# A nanobody against U2 snRNP-associated SURP motif-containing protein-like

The target was U2 snRNP-associated SURP motif-containing protein-like, from Bilateria.

Target sequence: TLCIALVKVVIPTERPLLQLIHRMIEFVVREGPMFEAMIMNREINNPMFRFLFENQSPAHVYYRWRLYSILQGETPTRWRTDEFRMFKNGSWWRPPPINPYLQGMPEELAPQVEHHIPKKGQLSE

Starting nanobody, numbered sequentially along the chain: QVQLVESGGGLVQPGGSLRLSCAASGIIFPFSTMGWYRQAPGKQRELVARSISVGRTEYADSVKGRFTISRDNDKSTVYLQMNSLKPEDTAVYYCNILHLIGDGSGYESSWGQGTQVTVSS

This is the structural model for those sequences.
Amino acid sequence: TLCIALVKVVIPTERPLLQLIHRMIEFVVREGPMFEAMIMNREINNPMFRFLFENQSPAHVYYRWRLYSILQGETPTRWRTDEFRMFKNGSWWRPPPINPYLQGMPEELAPQVEHHIPKKGQLSE
Amino acid sequence: QVQLVESGGGLVQPGGSLRLSCAASGIIFPFSTMGWYRQAPGKQRELVARSISVGRTEYADSVKGRFTISRDNDKSTVYLQMNSLKPEDTAVYYCNILHLIGDGSGYESSWGQGTQVTVSS
Repeated sequence: TLCIALVKVVIPTERPLLQLIHRMIEFVVREGPMFEAMIMNREINNPMFRFLFENQSPAHVYYRWRLYSILQGETPTRWRTDEFRMFKNGSWWRPPPINPYLQGMPEELAPQVEHHIPKKGQLSE
Repeated sequence: QVQLVESGGGLVQPGGSLRLSCAASGIIFPFSTMGWYRQAPGKQRELVARSISVGRTEYADSVKGRFTISRDNDKSTVYLQMNSLKPEDTAVYYCNILHLIGDGSGYESSWGQGTQVTVSS
């Protein structure tokens, strides 16, 4: 089959897009997969939400990875960087690099990052 | 393709217990909604229990306190522990998973073939 391809995750540079992706993740984590399914159904023709549907685009790849990362308890500044299989039986994924100065440091030497999973917020544009 | 296989149904006396299992196979994103529905003859299929997300479950009023849904994400398996069974629980029980399509472009529901639960003296 063709499931061997490596998916490389790149963080988007456009701030409005990044903010929307993170807002969407906040709602999906709180409400569950049915919320994501509902938004996909409702917004299929909305250009603002194209990142949900263009599955090979860098924005979609980042969204999917960050959602998984947050669900695993990772933070905006600390996440695993080794390649892994996100979908069971699926392709390998390579997370984006982290600032090397902070990665691999003993915990007492690294800046403390507060874990915060947003419980509120709306996709209001 | 996601395929679902249920097991654990059978005949049991009122007040008895059964544990249903549903194993999913295929390419599965580990963030999905899994649940159990049931359908008695001549009636519409109805929700019994749903595991929406981490720590969030939903139960039909008629089974609250008697049924417990649980899941093992490593095995892609969802369970329904059914205690204090009543004749009105008699139905075919179906497993459902709302899952991301393998290319990430949307969601679909996959259903099992069902397992019969009969509660009769």

Every structure and outcome here was predicted by computer, and none was measured at the bench.

## CDR1 and CDR3

The first mutant combined I to V at position 27 with L to Q at position 100, and predicted binding was greatly reduced. In the starting nanobody, I27 had rested against target F87 and N89, and L100 against target R64 and F87. The mutant could not be placed reliably, so neither mutation could be singled out. The starting design remained the current lead.

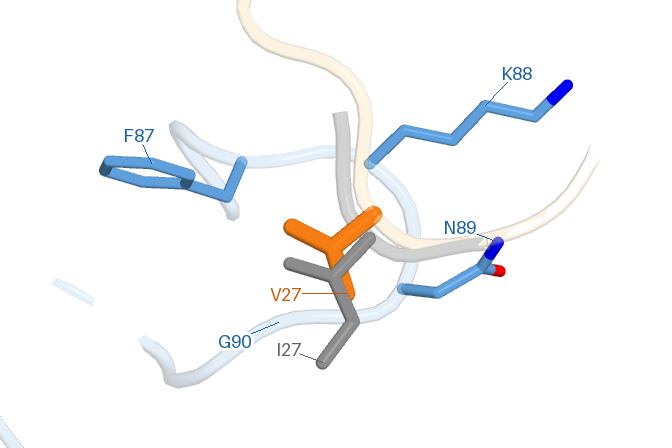
I to V at position 27, overlaid on the earlier pose near target F87 and N89, with the old side chain gray, the new one orange and target residues blue. Throughout, dashed lines are the polar contacts of just the one model drawn; only those that persist from model to model count as bonds in the text.

With Y to W at position 107, the modelled interaction got much weaker. This CDR3 tyrosine had lain along a target helix, touching P33, E36, A37 and M40 and hydrogen bonding to E36. No dependable pose emerged for tryptophan, whose larger ring, lacking a hydroxyl, may have suited that surface poorly.

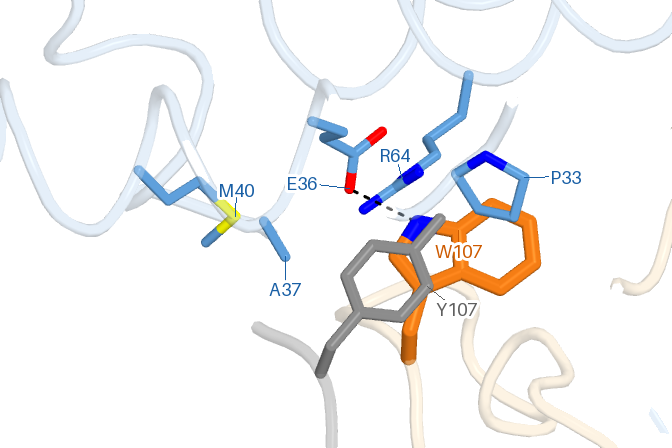
Y to W at position 107, beside target P33, E36, A37 and M40.

Pairing T to G at position 33 with Y to T at position 107 was also predicted to diminish binding sharply. Binder T33 had touched target M34. Both mutations removed side-chain surface, but the pose was too uncertain to show which loss mattered.

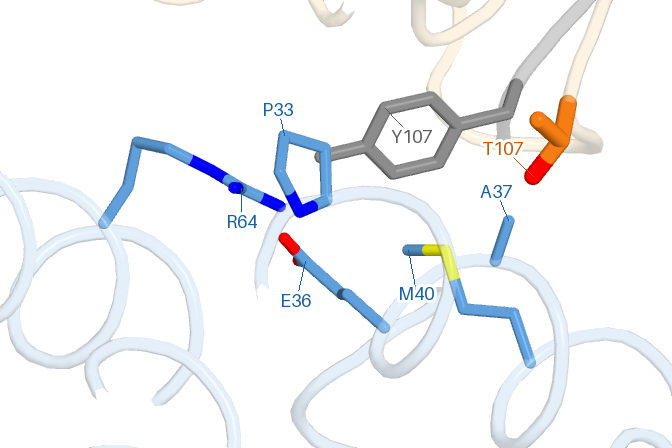
Y to T at position 107, overlaid on the earlier pose near target P33, E36, A37 and M40.

The next mutant carried L to F at position 98 and D to S at position 103, and predicted binding improved. Where leucine had reached only target M34, phenylalanine covered P33, M34 and A37, although binder T33 lost its contact with M34. Serine kept the aspartate's backbone hydrogen bond to target N55. Broader coverage of the nonpolar helix face was a plausible cause, but neither mutation was tested alone. Both were carried into the current lead.

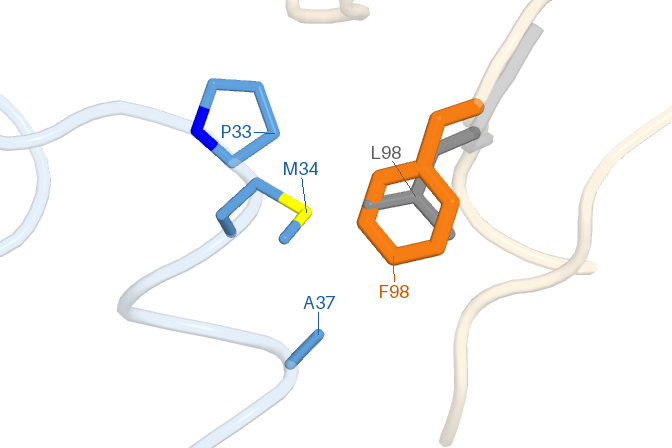
L to F at position 98, with target P33, M34 and A37.

Changing S to T at position 103 left predicted binding about the same. Its backbone hydrogen bond moved from target N55 to H60, and the threonine touched target F87, while binder G104 lost a backbone hydrogen bond to target R64. Gains and losses may have cancelled, and serine stayed.

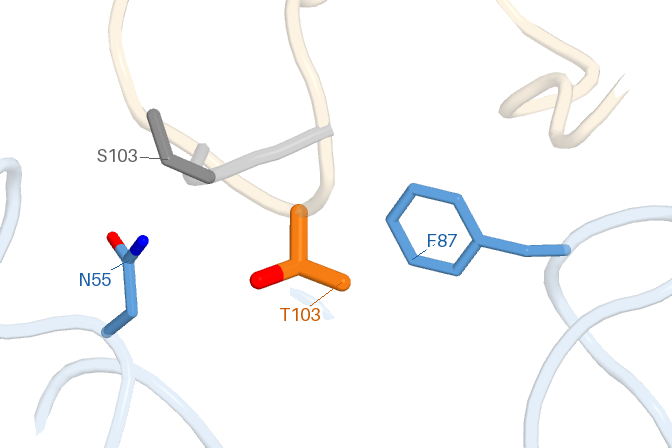
S to T at position 103, with the earlier binder overlaid on the new pose near target N55 and F87.

## CDR2 and the neighboring loops

Together, R to K at position 56 and Y to I at position 107 made the modelled interaction far weaker. In the current lead, R56 of CDR2 had hydrogen bonded to the backbone of target R30. The mutant had no trustworthy pose, though isoleucine could supply neither the ring nor the hydroxyl of tyrosine.

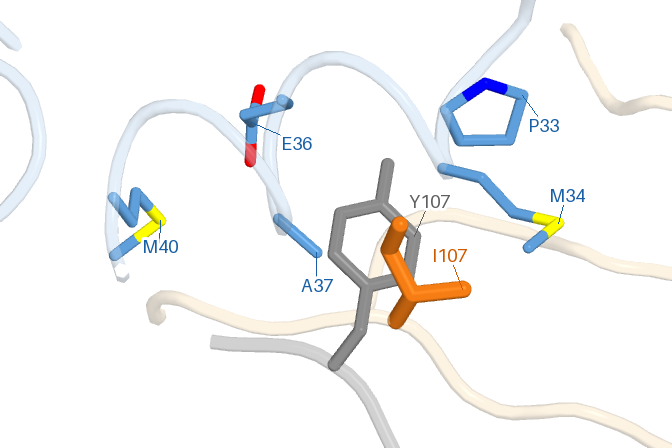
Y to I at position 107, near target P33, E36, A37 and M40.

Predicted binding was essentially unchanged by I to D at position 27. Aspartate still lay against target F87 and N89 and added a hydrogen bond to the N89 backbone, while binder L100 lost touch with F87. The position apparently did not need a hydrophobic side chain, but the mutation was not kept.

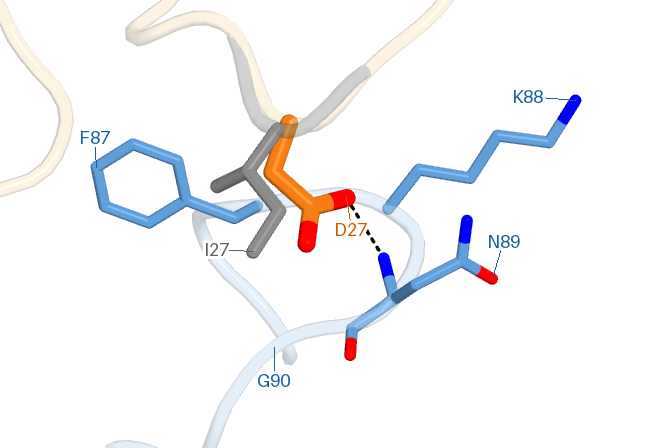
I to D at position 27, beside target F87, K88 and N89.

A mutant with I to V at position 27 and Y to E at position 107 showed a large drop in predicted binding. Its placement was unreliable, so no new contacts could be read. Glutamate would have put a negative charge near target E36, a conceivable penalty that could not be separated from the valine's effect.

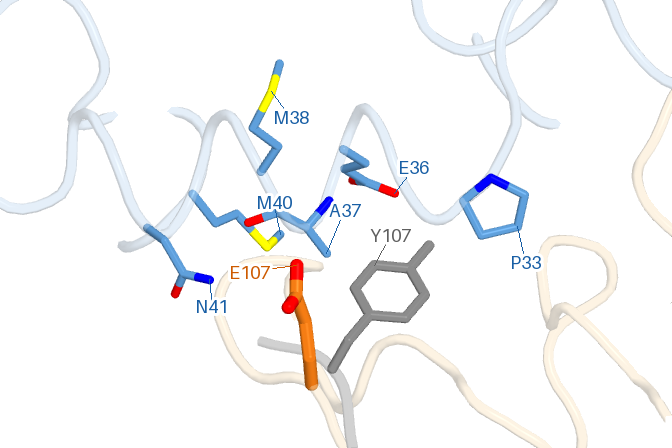
Y to E at position 107, overlaid on the earlier pose near target E36, A37 and M40.

In CDR2, S to A at position 53 was predicted to boost binding. Serine had made no consistent contact with the target, whereas alanine settled against target P33. A methyl group probably suited the nonpolar proline ring better than a hydroxyl did. This mutant became the current lead.

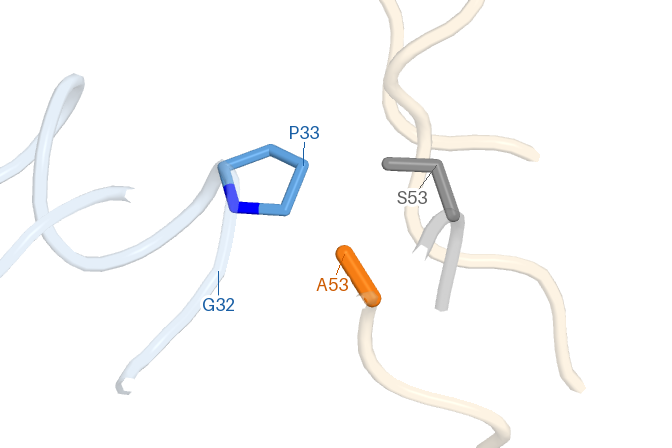
S to A at position 53, next to target G32 and P33.

## The helix faces around target E36 and Y68

On this new background, Y to W at position 107 strongly reduced predicted binding. Tryptophan touched target P33, E36 and A37, but gave up M40 and the hydrogen bond to E36. CDR1 changed too: binder I28 lost its backbone hydrogen bond with target K88, and binder F29 left target R64 and Y68, although binder F31 gained Y68. The larger ring seemed to disturb more than its own site.

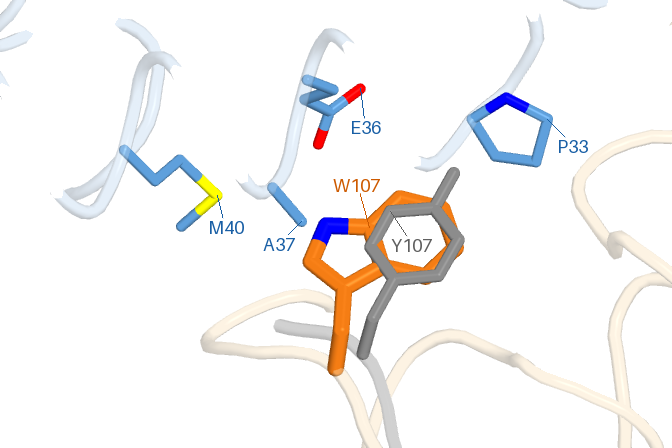
Y to W at position 107, with target P33, E36, A37 and M40.

With P to A at position 30, the modelled interaction got stronger. Alanine touched target Y68 as proline had, but its neighbors rearranged. Binder I28 gained target Y68 and M86 while losing its backbone bond to K88, binder F31 gained target R64, and binder F29 left R64 and Y68. Removing proline's backbone constraint may have let CDR1 settle more favorably. The alanine joined the current lead.

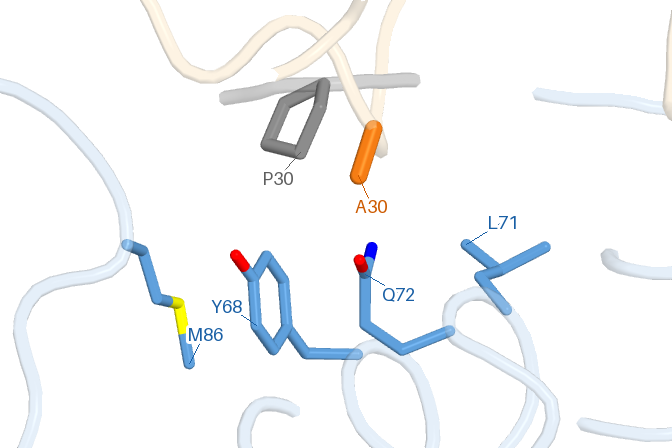
P to A at position 30, near target Y68, L71, Q72 and M86.

Tried in that design, Y to W at position 107 was predicted to diminish binding. Tryptophan again kept target P33, E36 and A37 but lost M40 and the E36 hydrogen bond. The backbone bonds from binder S103 to target N55 and from binder G104 to target R64 also disappeared. The recurring local losses suggested that tyrosine's shape and hydroxyl suited this helix.

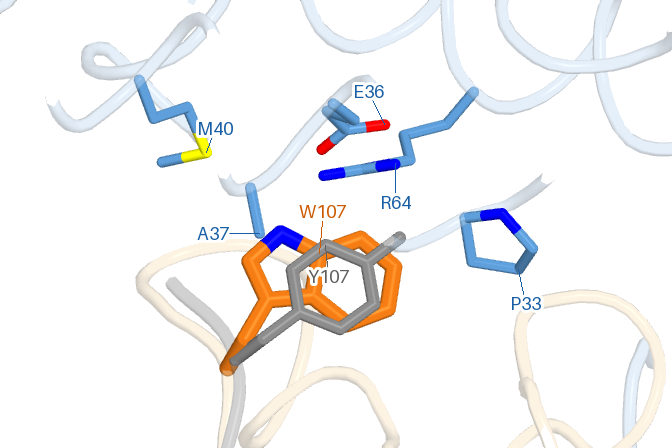
Y to W at position 107, among target P33, E36, A37, M40 and R64.

Exchanging L to I at position 100 weakened the modelled interaction. Both side chains leaned on target R64, so the contacts did not explain the difference. Branching closer to the backbone may have been awkward for the loop, and leucine was retained.

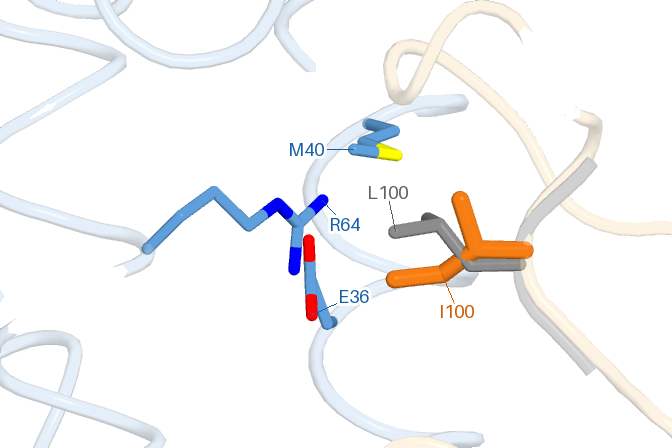
L to I at position 100, near target E36, M40 and R64.

## Target E31 and the patch around Y68

On its own, R to K at position 56 made little difference to predicted binding. Lysine reproduced both the hydrogen bond to the target R30 backbone and the salt bridge with target E31, so either positive side chain seemed adequate. This pointed to position 107 as the likelier problem in the earlier double mutant containing lysine, though the background differed. Arginine stayed.

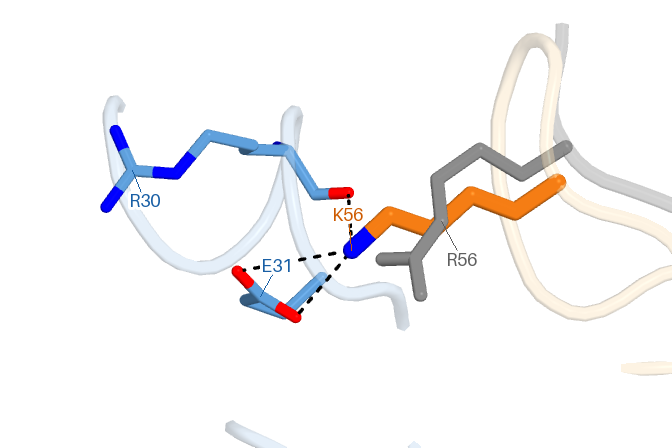
R to K at position 56, with target R30 and E31.

After I to V at position 28, the modelled interaction was about as strong as before. Valine met the same target residues, Y68, M86 and F87, suggesting that this hydrophobic patch did not need isoleucine's extra carbon. The current lead kept isoleucine.

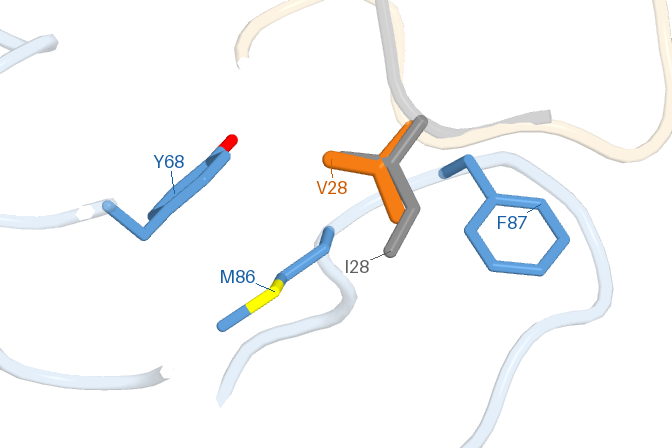
I to V at position 28, beside target Y68, M86 and F87.

The mutation A to L at position 30 left predicted binding roughly level and was not adopted. Leucine reached beyond target Y68 to L71 and Q72, without evident benefit. Since small and large side chains fared alike, the earlier gain here probably came from removing proline.

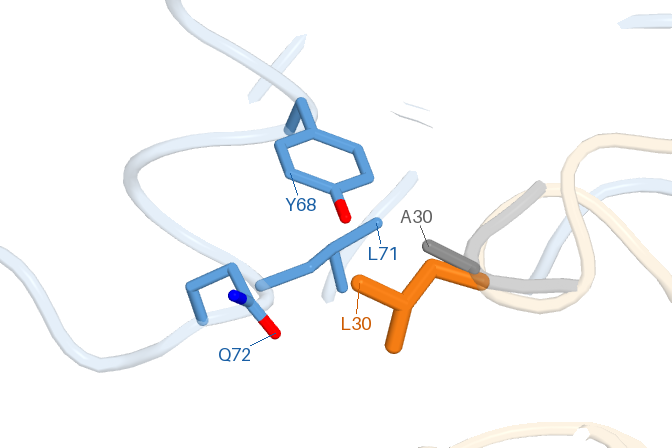
A to L at position 30, with target Y68, L71 and Q72.

## The whole interface

The best design carried P to A at position 30, S to A at position 53, L to F at position 98 and D to S at position 103. Its predicted binding was greatly improved over the start, and its interface was modelled with confidence.

Final sequence: QVQLVESGGGLVQPGGSLRLSCAASGIIFAFSTMGWYRQAPGKQRELVARSIAVGRTEYADSVKGRFTISRDNDKSTVYLQMNSLKPEDTAVYYCNIFHLIGSGSGYESSWGQGTQVTVSS

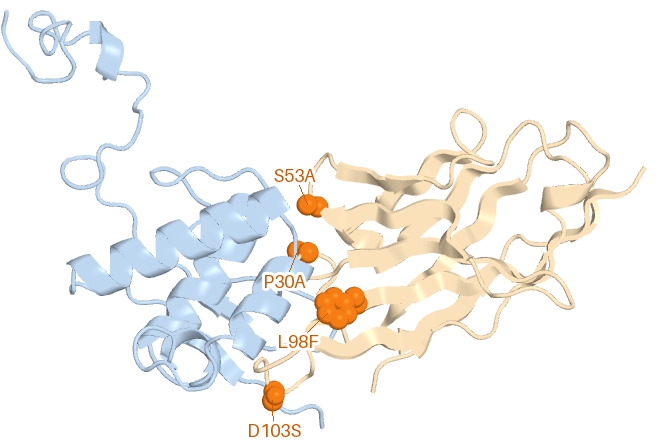
The final complex, with the target pale blue, the binder pale orange and side chains that differ from the start as orange spheres.

In CDR3, the predictions favored tyrosine at position 107, lying across target P33, E36, A37 and M40 and hydrogen bonding to E36. They preferred leucine to isoleucine at position 100, against target R64. Phenylalanine at 98, finally resting on target M34 and A37, was favored jointly with serine at 103. Binder S103 and G104 held target N55 and R64 through backbone hydrogen bonds.

In CDR1, the favored arrangement was nonpolar: isoleucine or valine at 28 against target Y68, M86 and F87, and alanine or leucine at 30 against Y68. Binder F31, never varied, spanned target R64, L67, Y68, L71 and M86. In CDR2, arginine or lysine at 56 paired with target E31, and alanine was preferred to serine at 53, although its contact with target P33 was not evident in the final interface.

The predictions argued against proline at position 30 and, above all, against replacing the binder's Y107. Every mutant lacking that tyrosine had weaker predicted binding, though only tryptophan was tested without a second mutation.